Researcher: The target is gluconokinase from Hyphomicrobiales, possibly one domain of it: MKQAIIVMGVSGCGKSTVGEELAEQLGVPFMEGDKLHPQSNVDKMAAGQPLNDDDRWPWLDLVGAELHKGYEADGIVVSCSALKKTYRDRLRDACGGPLAFVYLEGSEALLTERMGARTGHFMPLSLLQTQLATLEVPTGEPGVVTVSIAATPEEITENALKGLTAL
The starting binder is a nanobody, numbered straight along its chain: QVQLAESGGGLVQPGGSLRLSCSASGGRSSFDVTGWYRQAPGKQRELVASIFDIPGGITNYADSVKGRFTISRDNVEKRVYLEMNNLKPEDTAVYYCNAKALGRDYWGQGTQVTVSS

Structure prediction before any mutation:
């Protein structure tokens, strides 16, 4: 059965790790949504400037085009943070068919622990807190599978597959 | 299982340059953070540089290597590099690739870097 799937969540939740494994088990391509940014966004981020929504719309349209192409073929898995409902709705509209979201859920404490090095924290806590504050939790929206990251990578992927099958 | 492999180590004169490479095998090429650690004889292993899987490519460097070392990721080749310029004798160490995903650490076997005249 054809399936277009977004793996979403804040940075450090394992979107690409789970997305790669999920795509392999489903026998479909995997794509990192962050690699689809237009050059203007890449330049802006490289200069240390935050993106606004006007910067994100062209990017989300590129992600949506890949989802549509994958839906028309044999399926696709794309990692994308997709933190706001309006971003998810734009992706749903662009897909041209049912779009599933695998939401990787973790507490701030767990995410902080997993992103830190054994000898300390590498990532600024403020970035994680900003993303969590931006996140509009998608649980209960159509086509959303919520999966806790308080598990092994294998269990996370297994739970995602079970949830996708149950849709 | 996921295995990391380092390459690019060797003997170089002071002021020279080397490029270390880290690749993953075992079906996994996506990680939350990848970095380089080093351990000189008789010293504790220390972080040299790290790069996070975040838009914009957030990086972190030890103070002793800032301005001389650059960490980067090649998304096509699925490799992480450490460009080491203006090498000094105190940079002599075994350099280890480390990657972290969903709370798991993966370590390479290490590659020797020796800076000596």
């Amino acid at each position: 059965m054809k399936q277009a799937i977004i793996v979403m969540g804040v940075s450090g939740c394992g979107k690409s790790t789970v997305g790669e494994e999920l795509a392999e088990q489903l026998g479909v391509p995997f794509m990192e949504g962050d690699k689809l940014h237009p050059q203007s966004n890449v330049d802006k981020m490289a200069a240390g400037q935050p993106l606004n929504d006007d910067d994100r719309w062209p990017w989300l349209d590129l992600v949506g085009a890949e989802l549509h192409k994958g839906y028309e073929a044999d399926g696709i898995v794309v990692s994308c943070s997709a933190l706001k409902k309006t971003y998810r709705d734009r992706l749903r509209d662009a897909c041209g068919g049912p779009l599933a979201f695998v939401y990787l859920e973790g507490s701030e404490a767990l995410l902080t622990e997993r992103m830190g090095a054994r000898t300390g924290h590498f990532m600024p806590l403020s970035l994680l807190q900003t993303q969590l504050a931006t996140l509009e939790v998608p649980t209960g929206e159509p086509g959303v599978v919520t999966v806790s990251i308080a598990a092994t990578p294998e269990e996370i992927t297994e739970n995602a597959l079970k949830g996708l099958t149950a849709l | 299982q996921v295995q990391l492999a380092e390459s690019g180590g060797g003997l170089v004169q002071p002021g020279g340059s080397l490029r270390l490479s880290c690749s993953a095998s075992g079906g996994r090429s996506s990680f939350d953070v990848t970095g380089w650690y080093r351990q000189a004889p008789g010293k504790q292993r220390e972080l040299v540089a790290s790069i996070f899987d975040i838009p914009g490519g957030i990086t972190n460097y030890a103070d002793s290597v800032k301005g001389r070392f650059t960490i980067s990721r090649d998304n096509v080749e699925k490799r992480v590099y450490l460009e080491m310029n203006n090498l000094k004798p105190e940079d002599t160490a075994v350099y280890y690739c480390n990657a972290k995903a969903l709370g798991r650490d993966y370590w390479g076997q290490g590659t020797q870097v020796t800076v000596s005249s």
Modeller: Every structure and every binding verdict here is a computed prediction; none of it has been tested in the laboratory.

Researcher: That start is the first parent sequence. If the binder carried S30->N/G56->M, in CDR1 and CDR2, would its binding to the target get stronger?
Modeller: No, it is predicted to weaken instead, and by a wide margin, so the parent sequence stays. In the parent, S30 sits against the target's S16 and E20, with hydrogen bonds to E20 and E32, while G56 only grazes M45. With both replacements, the model no longer places either residue reliably. Asparagine is larger than serine and may disturb that close polar contact, but the pair was tried together, so neither replacement can be blamed alone.

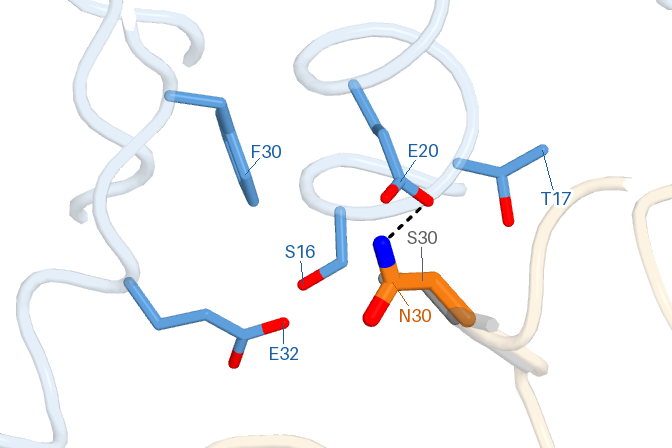
Close-up of S30->N near target residues S16, T17, E20, F30 and E32, with the old side chain in gray, the new one in orange and the target in blue. In every panel, a dashed line is a polar contact in that particular model; only those that persist from model to model count as bonds in the text.

Researcher: What's the binding verdict on R28->N/I54->F, again one replacement in CDR1 and one in CDR2?
Modeller: Favorable: stronger binding is predicted, and this variant becomes the parent sequence. R28 touches T17 and forms a salt bridge with the target's E21. N28 gives up that charge pairing, but its side chain hydrogen-bonds to the backbone of T17 and it also touches E20. I54 lies against S11, M123 and L127; F54 keeps all three and adds M115. The binder's D32 also gains a hydrogen bond to the backbone of G14. A larger aromatic side chain probably suits this largely hydrophobic patch, though the two replacements are not separated.

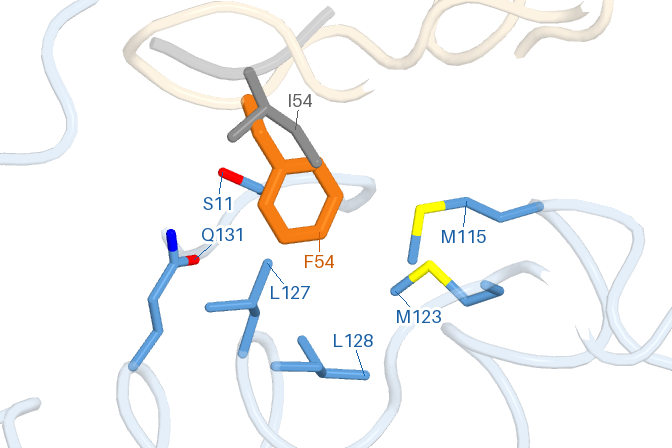
Close-up of I54->F beside target residues S11, M115, M123, L127, L128 and Q131.

Researcher: Would V33->W/G56->L likely compromise the hold of the binder on the target?
Modeller: Yes, likely compromising it, according to the prediction, so the parent sequence is unchanged. V33, in CDR1, rests on M115, whereas W33 rests on F122 instead. L56 does gain a real contact with M45, and F52 picks up S11 and G12. Against that, F54 loses M115 and I58 loses P124. The bulk of tryptophan may push neighbouring residues out of place, but the contacts don't settle which replacement does the harm.

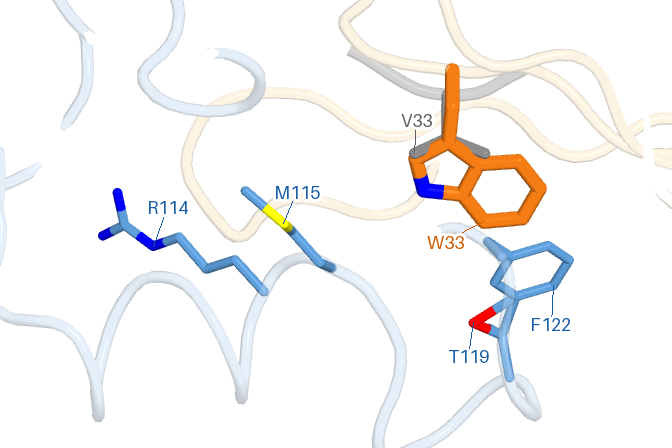
Close-up of V33->W with target residues R114, M115, T119 and F122.

Researcher: Moving to CDR3: when comparing with the parent sequence, does the A101->Y/L102->Y variant have improved binding to the target?
Modeller: No, predicted binding has declined, and heavily; the parent sequence stays. A101 makes only light contact with T17. L102 does much more, nestling among G14, T17, P153 and I156. Once both are tyrosine, the model finds no dependable position for either. Two large aromatic side chains may simply be too much for the space, but this variant cannot say which one matters more.

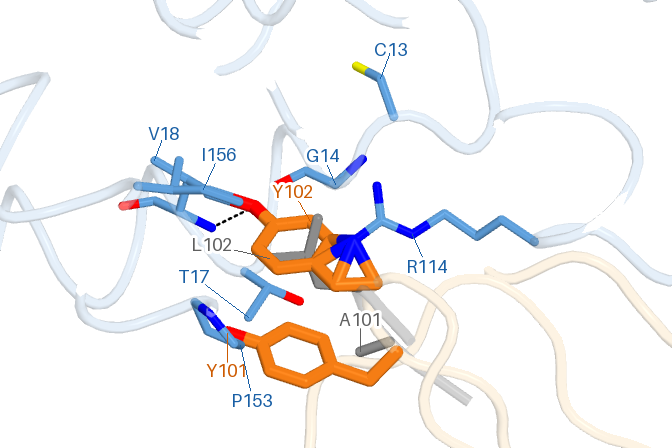
Close-up of L102->Y and A101->Y around target residues C13, G14, T17, V18, R114, P153 and I156.

Researcher: Would you be able to tell me whether L102->G, on its own, damages the interface between this binder and the target?
Modeller: Yes, binding likely suffers, with a large predicted drop, and the parent sequence is kept. Here the effect belongs to one position. Glycine has no side chain to replace leucine's contacts with G14, T17, P153 and I156, and the placement of the residue becomes unreliable. The likely reason is the loss of leucine's hydrophobic bulk.

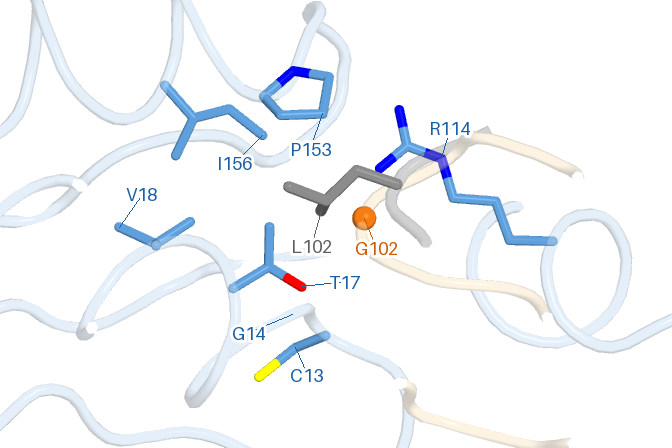
Close-up of L102->G facing target residues C13, G14, T17, V18, R114, P153 and I156.

Researcher: How's binding affected by L102->F, which keeps the position hydrophobic?
Modeller: Negatively, and again by a large predicted margin, so L102 remains in the parent sequence. This result is less obvious from the local contacts: F102 keeps all of leucine's partners and adds C13 and I149. The losses are elsewhere, in CDR1, where S30 gives up its backbone hydrogen bond to E20 and D32 its bond to the backbone of G14. The larger ring may fit only at the expense of those bonds.

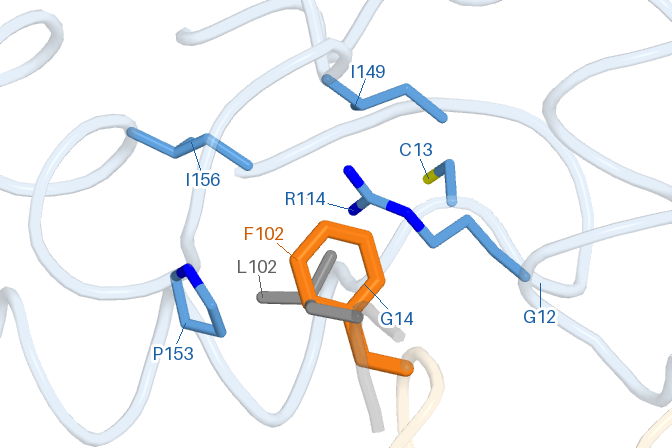
Close-up of L102->F with target residues G12, C13, G14, R114, I149, P153 and I156.

Researcher: If the binder carried S50->G/K100->R, in CDR2 and CDR3, would its binding get stronger?
Modeller: No, predicted binding would stay about the same, and the parent sequence is not replaced. Residue 50 has no steady target contact before or after. K100 lies against G116; R100 reaches further, touching R114, M115 and G116 and hydrogen-bonding to the backbone of E113. N60 also gains a bond to the backbone of F122. The contacts don't explain why these additions bring no predicted gain.

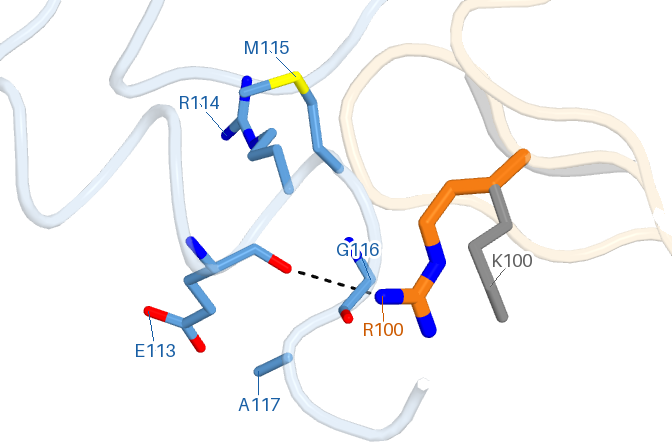
Close-up of K100->R near target residues E113, R114, M115, G116 and A117.

Researcher: What's the binding verdict on S29->E/S30->I, two neighbours in CDR1?
Modeller: Unfavorable: much weaker binding is predicted, and the parent sequence holds its place. S29 offers a backbone hydrogen bond to E20. S30 touches S16, and forms backbone bonds to T17 and E20 plus a side-chain bond to E20. Neither new residue is placed reliably. Glutamate would bring negative charge towards the target's own E20, and isoleucine cannot hydrogen-bond through its side chain, so either could plausibly contribute.

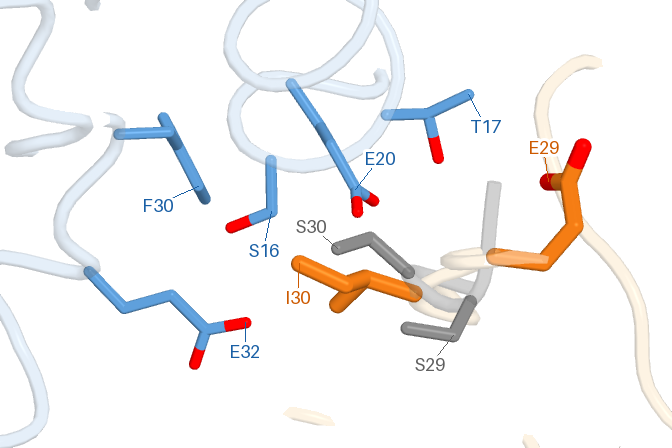
Close-up of S30->I and S29->E by target residues S16, T17, E20, F30 and E32.

Researcher: Would G56->Q, in CDR2, likely compromise the hold of the binder on the target?
Modeller: Yes, the prediction is a weaker hold, so G56 stays in the parent sequence. Glycine only brushes M45. Glutamine reaches more residues, D34, K35, V42 and M45, but all of them lightly. Meanwhile F54 turns up against D34 and loses M115 and L127, and I58 loses P124. The likely cost is hydrophobic contact given up next door for weak contact here.

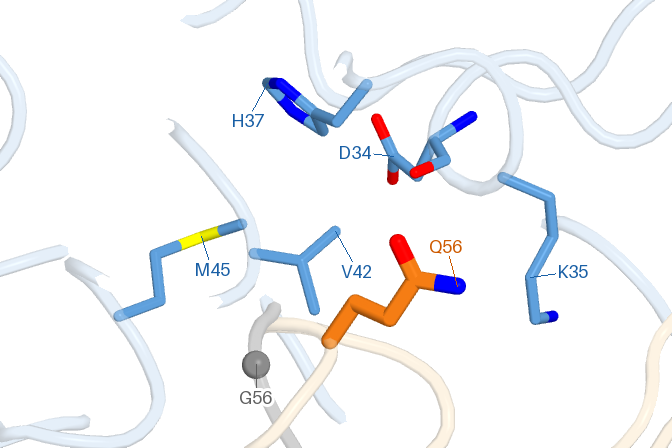
Close-up of G56->Q with target residues D34, K35, H37, V42 and M45.

Researcher: When comparing with the parent sequence, does the D32->E variant, a CDR1 change that keeps the negative charge, have improved binding?
Modeller: Yes, predicted binding has improved, and this variant is the new parent sequence. D32 touches G12 and hydrogen-bonds to the backbone of G14. The binder's E32, one carbon longer, touches both glycines and bonds to T17 instead. Elsewhere, Y37 and S50 gain hydrogen bonds to H121 and K100 comes into contact with it, while L102 loses G14. The extra length probably helps by reaching T17.

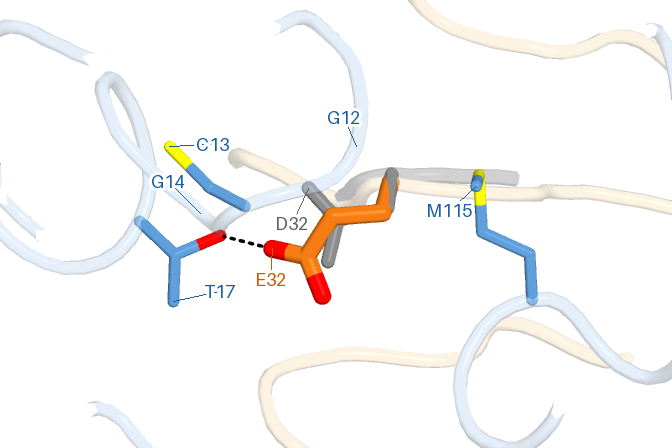
Close-up of D32->E at target residues G12, C13, G14, T17 and M115.

Researcher: Would you be able to tell me whether E32->D/N98->L, which restores the aspartate and alters a CDR3 residue, damages the interface?
Modeller: No, it likely benefits binding, and the variant becomes the parent sequence. D32 recovers its hydrogen bond to the backbone of G14 and touches G12 and M115. V33 and S50 now meet F122, though Y37 and S50 lose their bonds to H121. Since residue 32 is back to aspartate, this sequence differs from the parent before last only by L98, and it is predicted to outrank both earlier parents. That points to N98->L as helpful, yet residue 98 has no steady target contact, so the contacts don't show how.

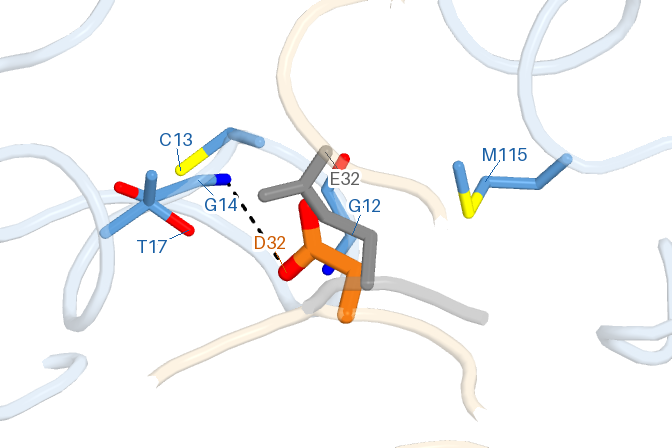
Close-up of E32->D with target residues G12, C13, G14, T17 and M115.

Researcher: How's binding affected by S29->Y, in CDR1?
Modeller: Negatively, by prediction, so S29 is retained in the parent sequence. Serine bonds to E20 through both its backbone and its side chain. Y29 merely skims E20 and makes neither bond, and its neighbour N28 loses its contact with T17 along with the hydrogen bond to that residue's backbone. Tyrosine's size is the likely problem in such a close polar contact.

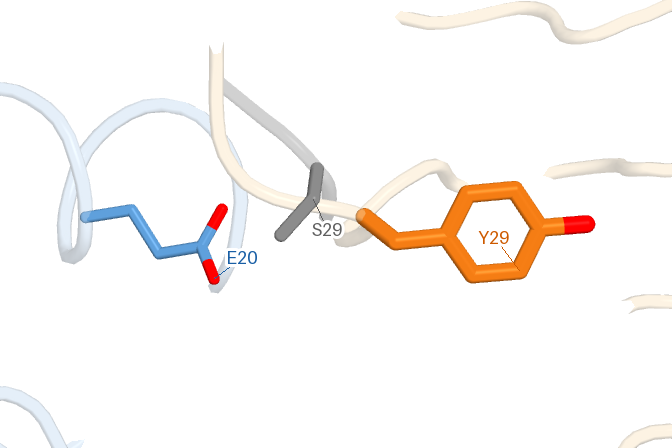
Close-up of S29->Y beside target residue E20.

Researcher: If the binder carried P55->D, in CDR2, would its binding get stronger?
Modeller: No, it is predicted to weaken instead, and severely; the parent sequence keeps its proline. P55 sits against D34, H37 and M45. D55 leaves all three, touching L51 and forming a salt bridge with the target's R56. Y37 and L47 gain F122, but S29 loses its side-chain bond to E20 and F52 loses S11 and G12. An aspartate is probably unwelcome near D34, where like charges repel, and the new salt bridge does not make up the difference.

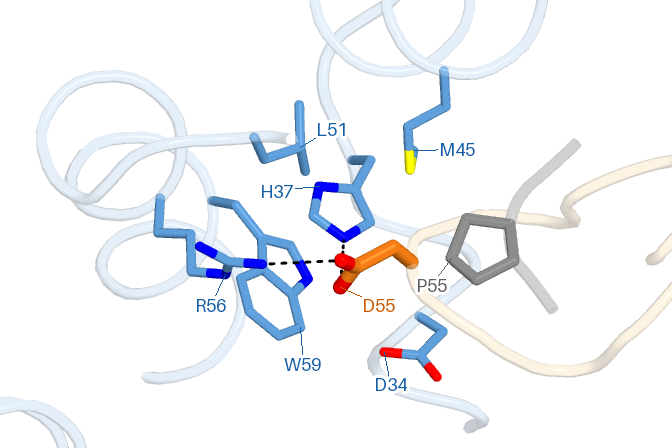
Close-up of P55->D among target residues D34, H37, M45, L51, R56 and W59.

Researcher: What's the binding verdict on L102->S, back in CDR3?
Modeller: Unfavorable: much weaker binding is predicted, and the parent sequence stands. L102 now touches G14, T17, V18, P153 and I156, and serine has no reliable placement among them. A small polar side chain probably cannot replace leucine's hydrophobic contact.

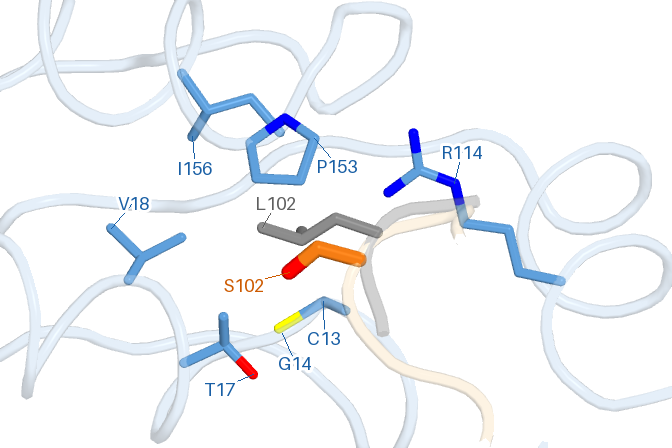
Close-up of L102->S near target residues C13, G14, T17, V18, R114, P153 and I156.

Researcher: Would I58->V/R104->N, in CDR2 and CDR3, likely compromise the hold of the binder on the target?
Modeller: Yes, a large loss is predicted, so the parent sequence is unchanged. V58 keeps I58's contact with P124 and adds L127. R104, by contrast, touches P153 and forms a salt bridge with E154, while N104 only skims P153. The lost charge pairing is the likelier cause, though the two replacements were never separated. New contacts from S30, Y37 and L47 do not rescue the variant.

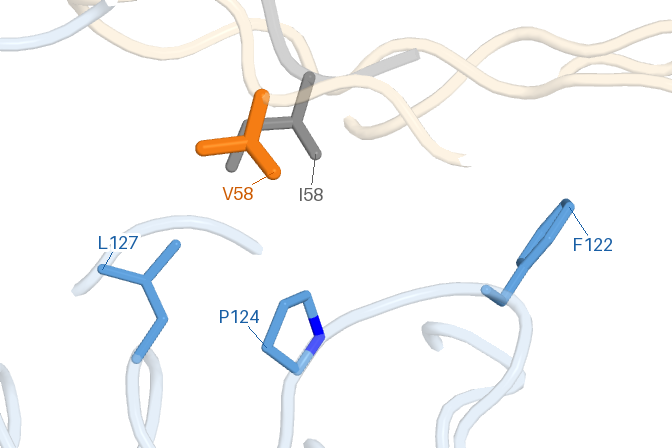
Close-up of I58->V with target residues F122, P124 and L127.

Researcher: When comparing with the parent sequence, does the D32->N/D53->G variant, in CDR1 and CDR2, have improved binding?
Modeller: No, predicted binding has declined sharply, and both aspartates stay in the parent sequence. D32 touches G12 and M115 and bonds to the backbone of G14. D53 forms a salt bridge with K35, despite lying close to the target's negative E32. Neither replacement is placed reliably. Both remove a negative charge, and glycine certainly cannot form the salt bridge, but the shares of the loss are unknown.

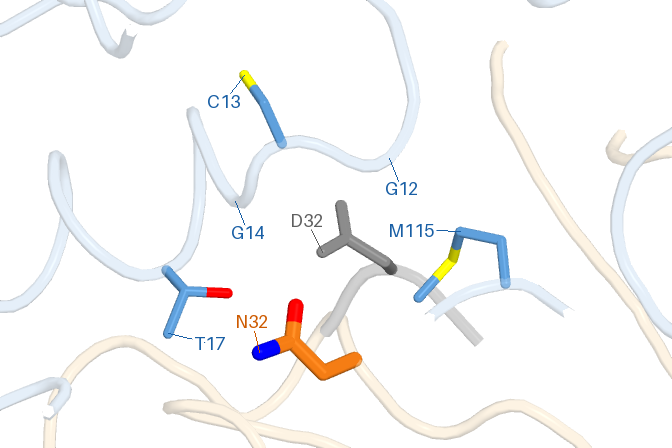
Close-up of D32->N, laid onto the earlier design's pose, with target residues G12, C13, G14, T17 and M115.

Researcher: Would you be able to tell me whether G103->Y, in CDR3, damages the interface?
Modeller: Yes, binding likely suffers, again by a large predicted margin, and the parent sequence keeps G103. Glycine makes only slight contact with R114, so little is lost directly. The model cannot place Y103 with any certainty, and the probable trouble is bulk where there was almost none.

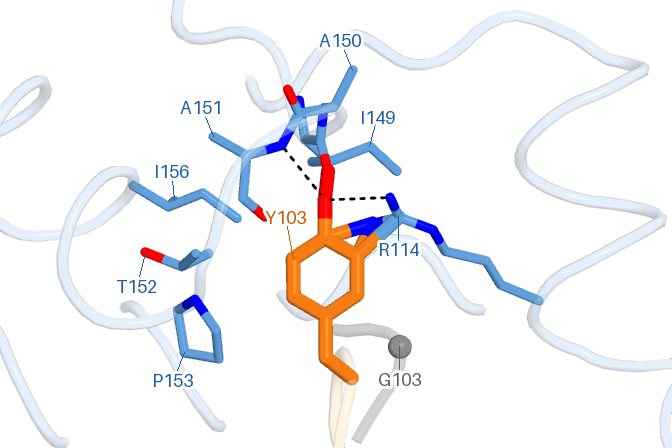
Close-up of G103->Y by target residues R114, I149, A150, A151, T152, P153 and I156.

Researcher: How's binding affected by F52->K, in CDR2?
Modeller: Negatively, with a large predicted loss, so the parent sequence remains as it was. F52 touches S11, G12, M115, F122 and M123. Lysine is not placed dependably there. A charged, non-aromatic side chain is probably a poor substitute among M115, F122 and M123.

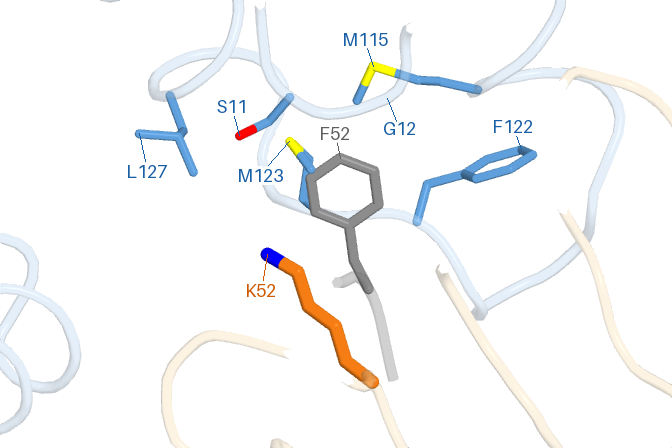
Close-up of F52->K around target residues S11, G12, M115, F122, M123 and L127.

Researcher: Which design comes out best overall?
Modeller: The current parent sequence, carrying R28->N, I54->F and N98->L. It is predicted to bind far better than the start: QVQLAESGGGLVQPGGSLRLSCSASGGNSSFDVTGWYRQAPGKQRELVASIFDFPGGITNYADSVKGRFTISRDNVEKRVYLEMNNLKPEDTAVYYCLAKALGRDYWGQGTQVTVSS

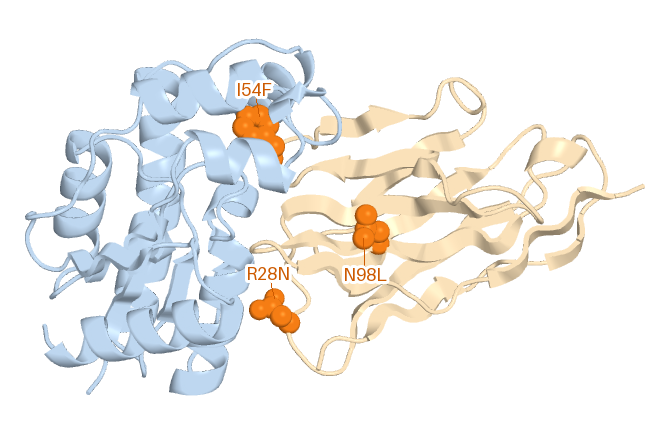
The whole final complex, with the target in pale blue, the binder in pale orange and the side chains that differ from the start as orange spheres.

Researcher: So what does this target want from a binder?
Modeller: The predictions favor a hydrophobic core with polar and charged contacts around it. L102 is the clearest case: glycine, serine and phenylalanine each fail badly alone, and tyrosine fails alongside A101->Y, so leucine's size and character both seem to matter. F52 should stay aromatic rather than become lysine, and F54 looks useful, though it arrived together with N28. P55 should not become aspartate.

In CDR1, small S29 and S30 suit the hydrogen bonds around E20; tyrosine at 29 is unfavorable, while the evidence at 30 comes only from paired replacements. Residue 32 works as aspartate or glutamate, and asparagine failed only in company with D53->G. Keeping D53 opposite K35 and R104 opposite E154 is sensible, with the same caution about paired replacements.

Avoid bulk at G103, and leave G56 alone: glutamine weakens predicted binding, and the variants with methionine or leucine there also did worse, each with a second replacement. Finally, L98 is a reminder that a helpful residue need not touch the target, and R100 that added contacts need not improve the prediction.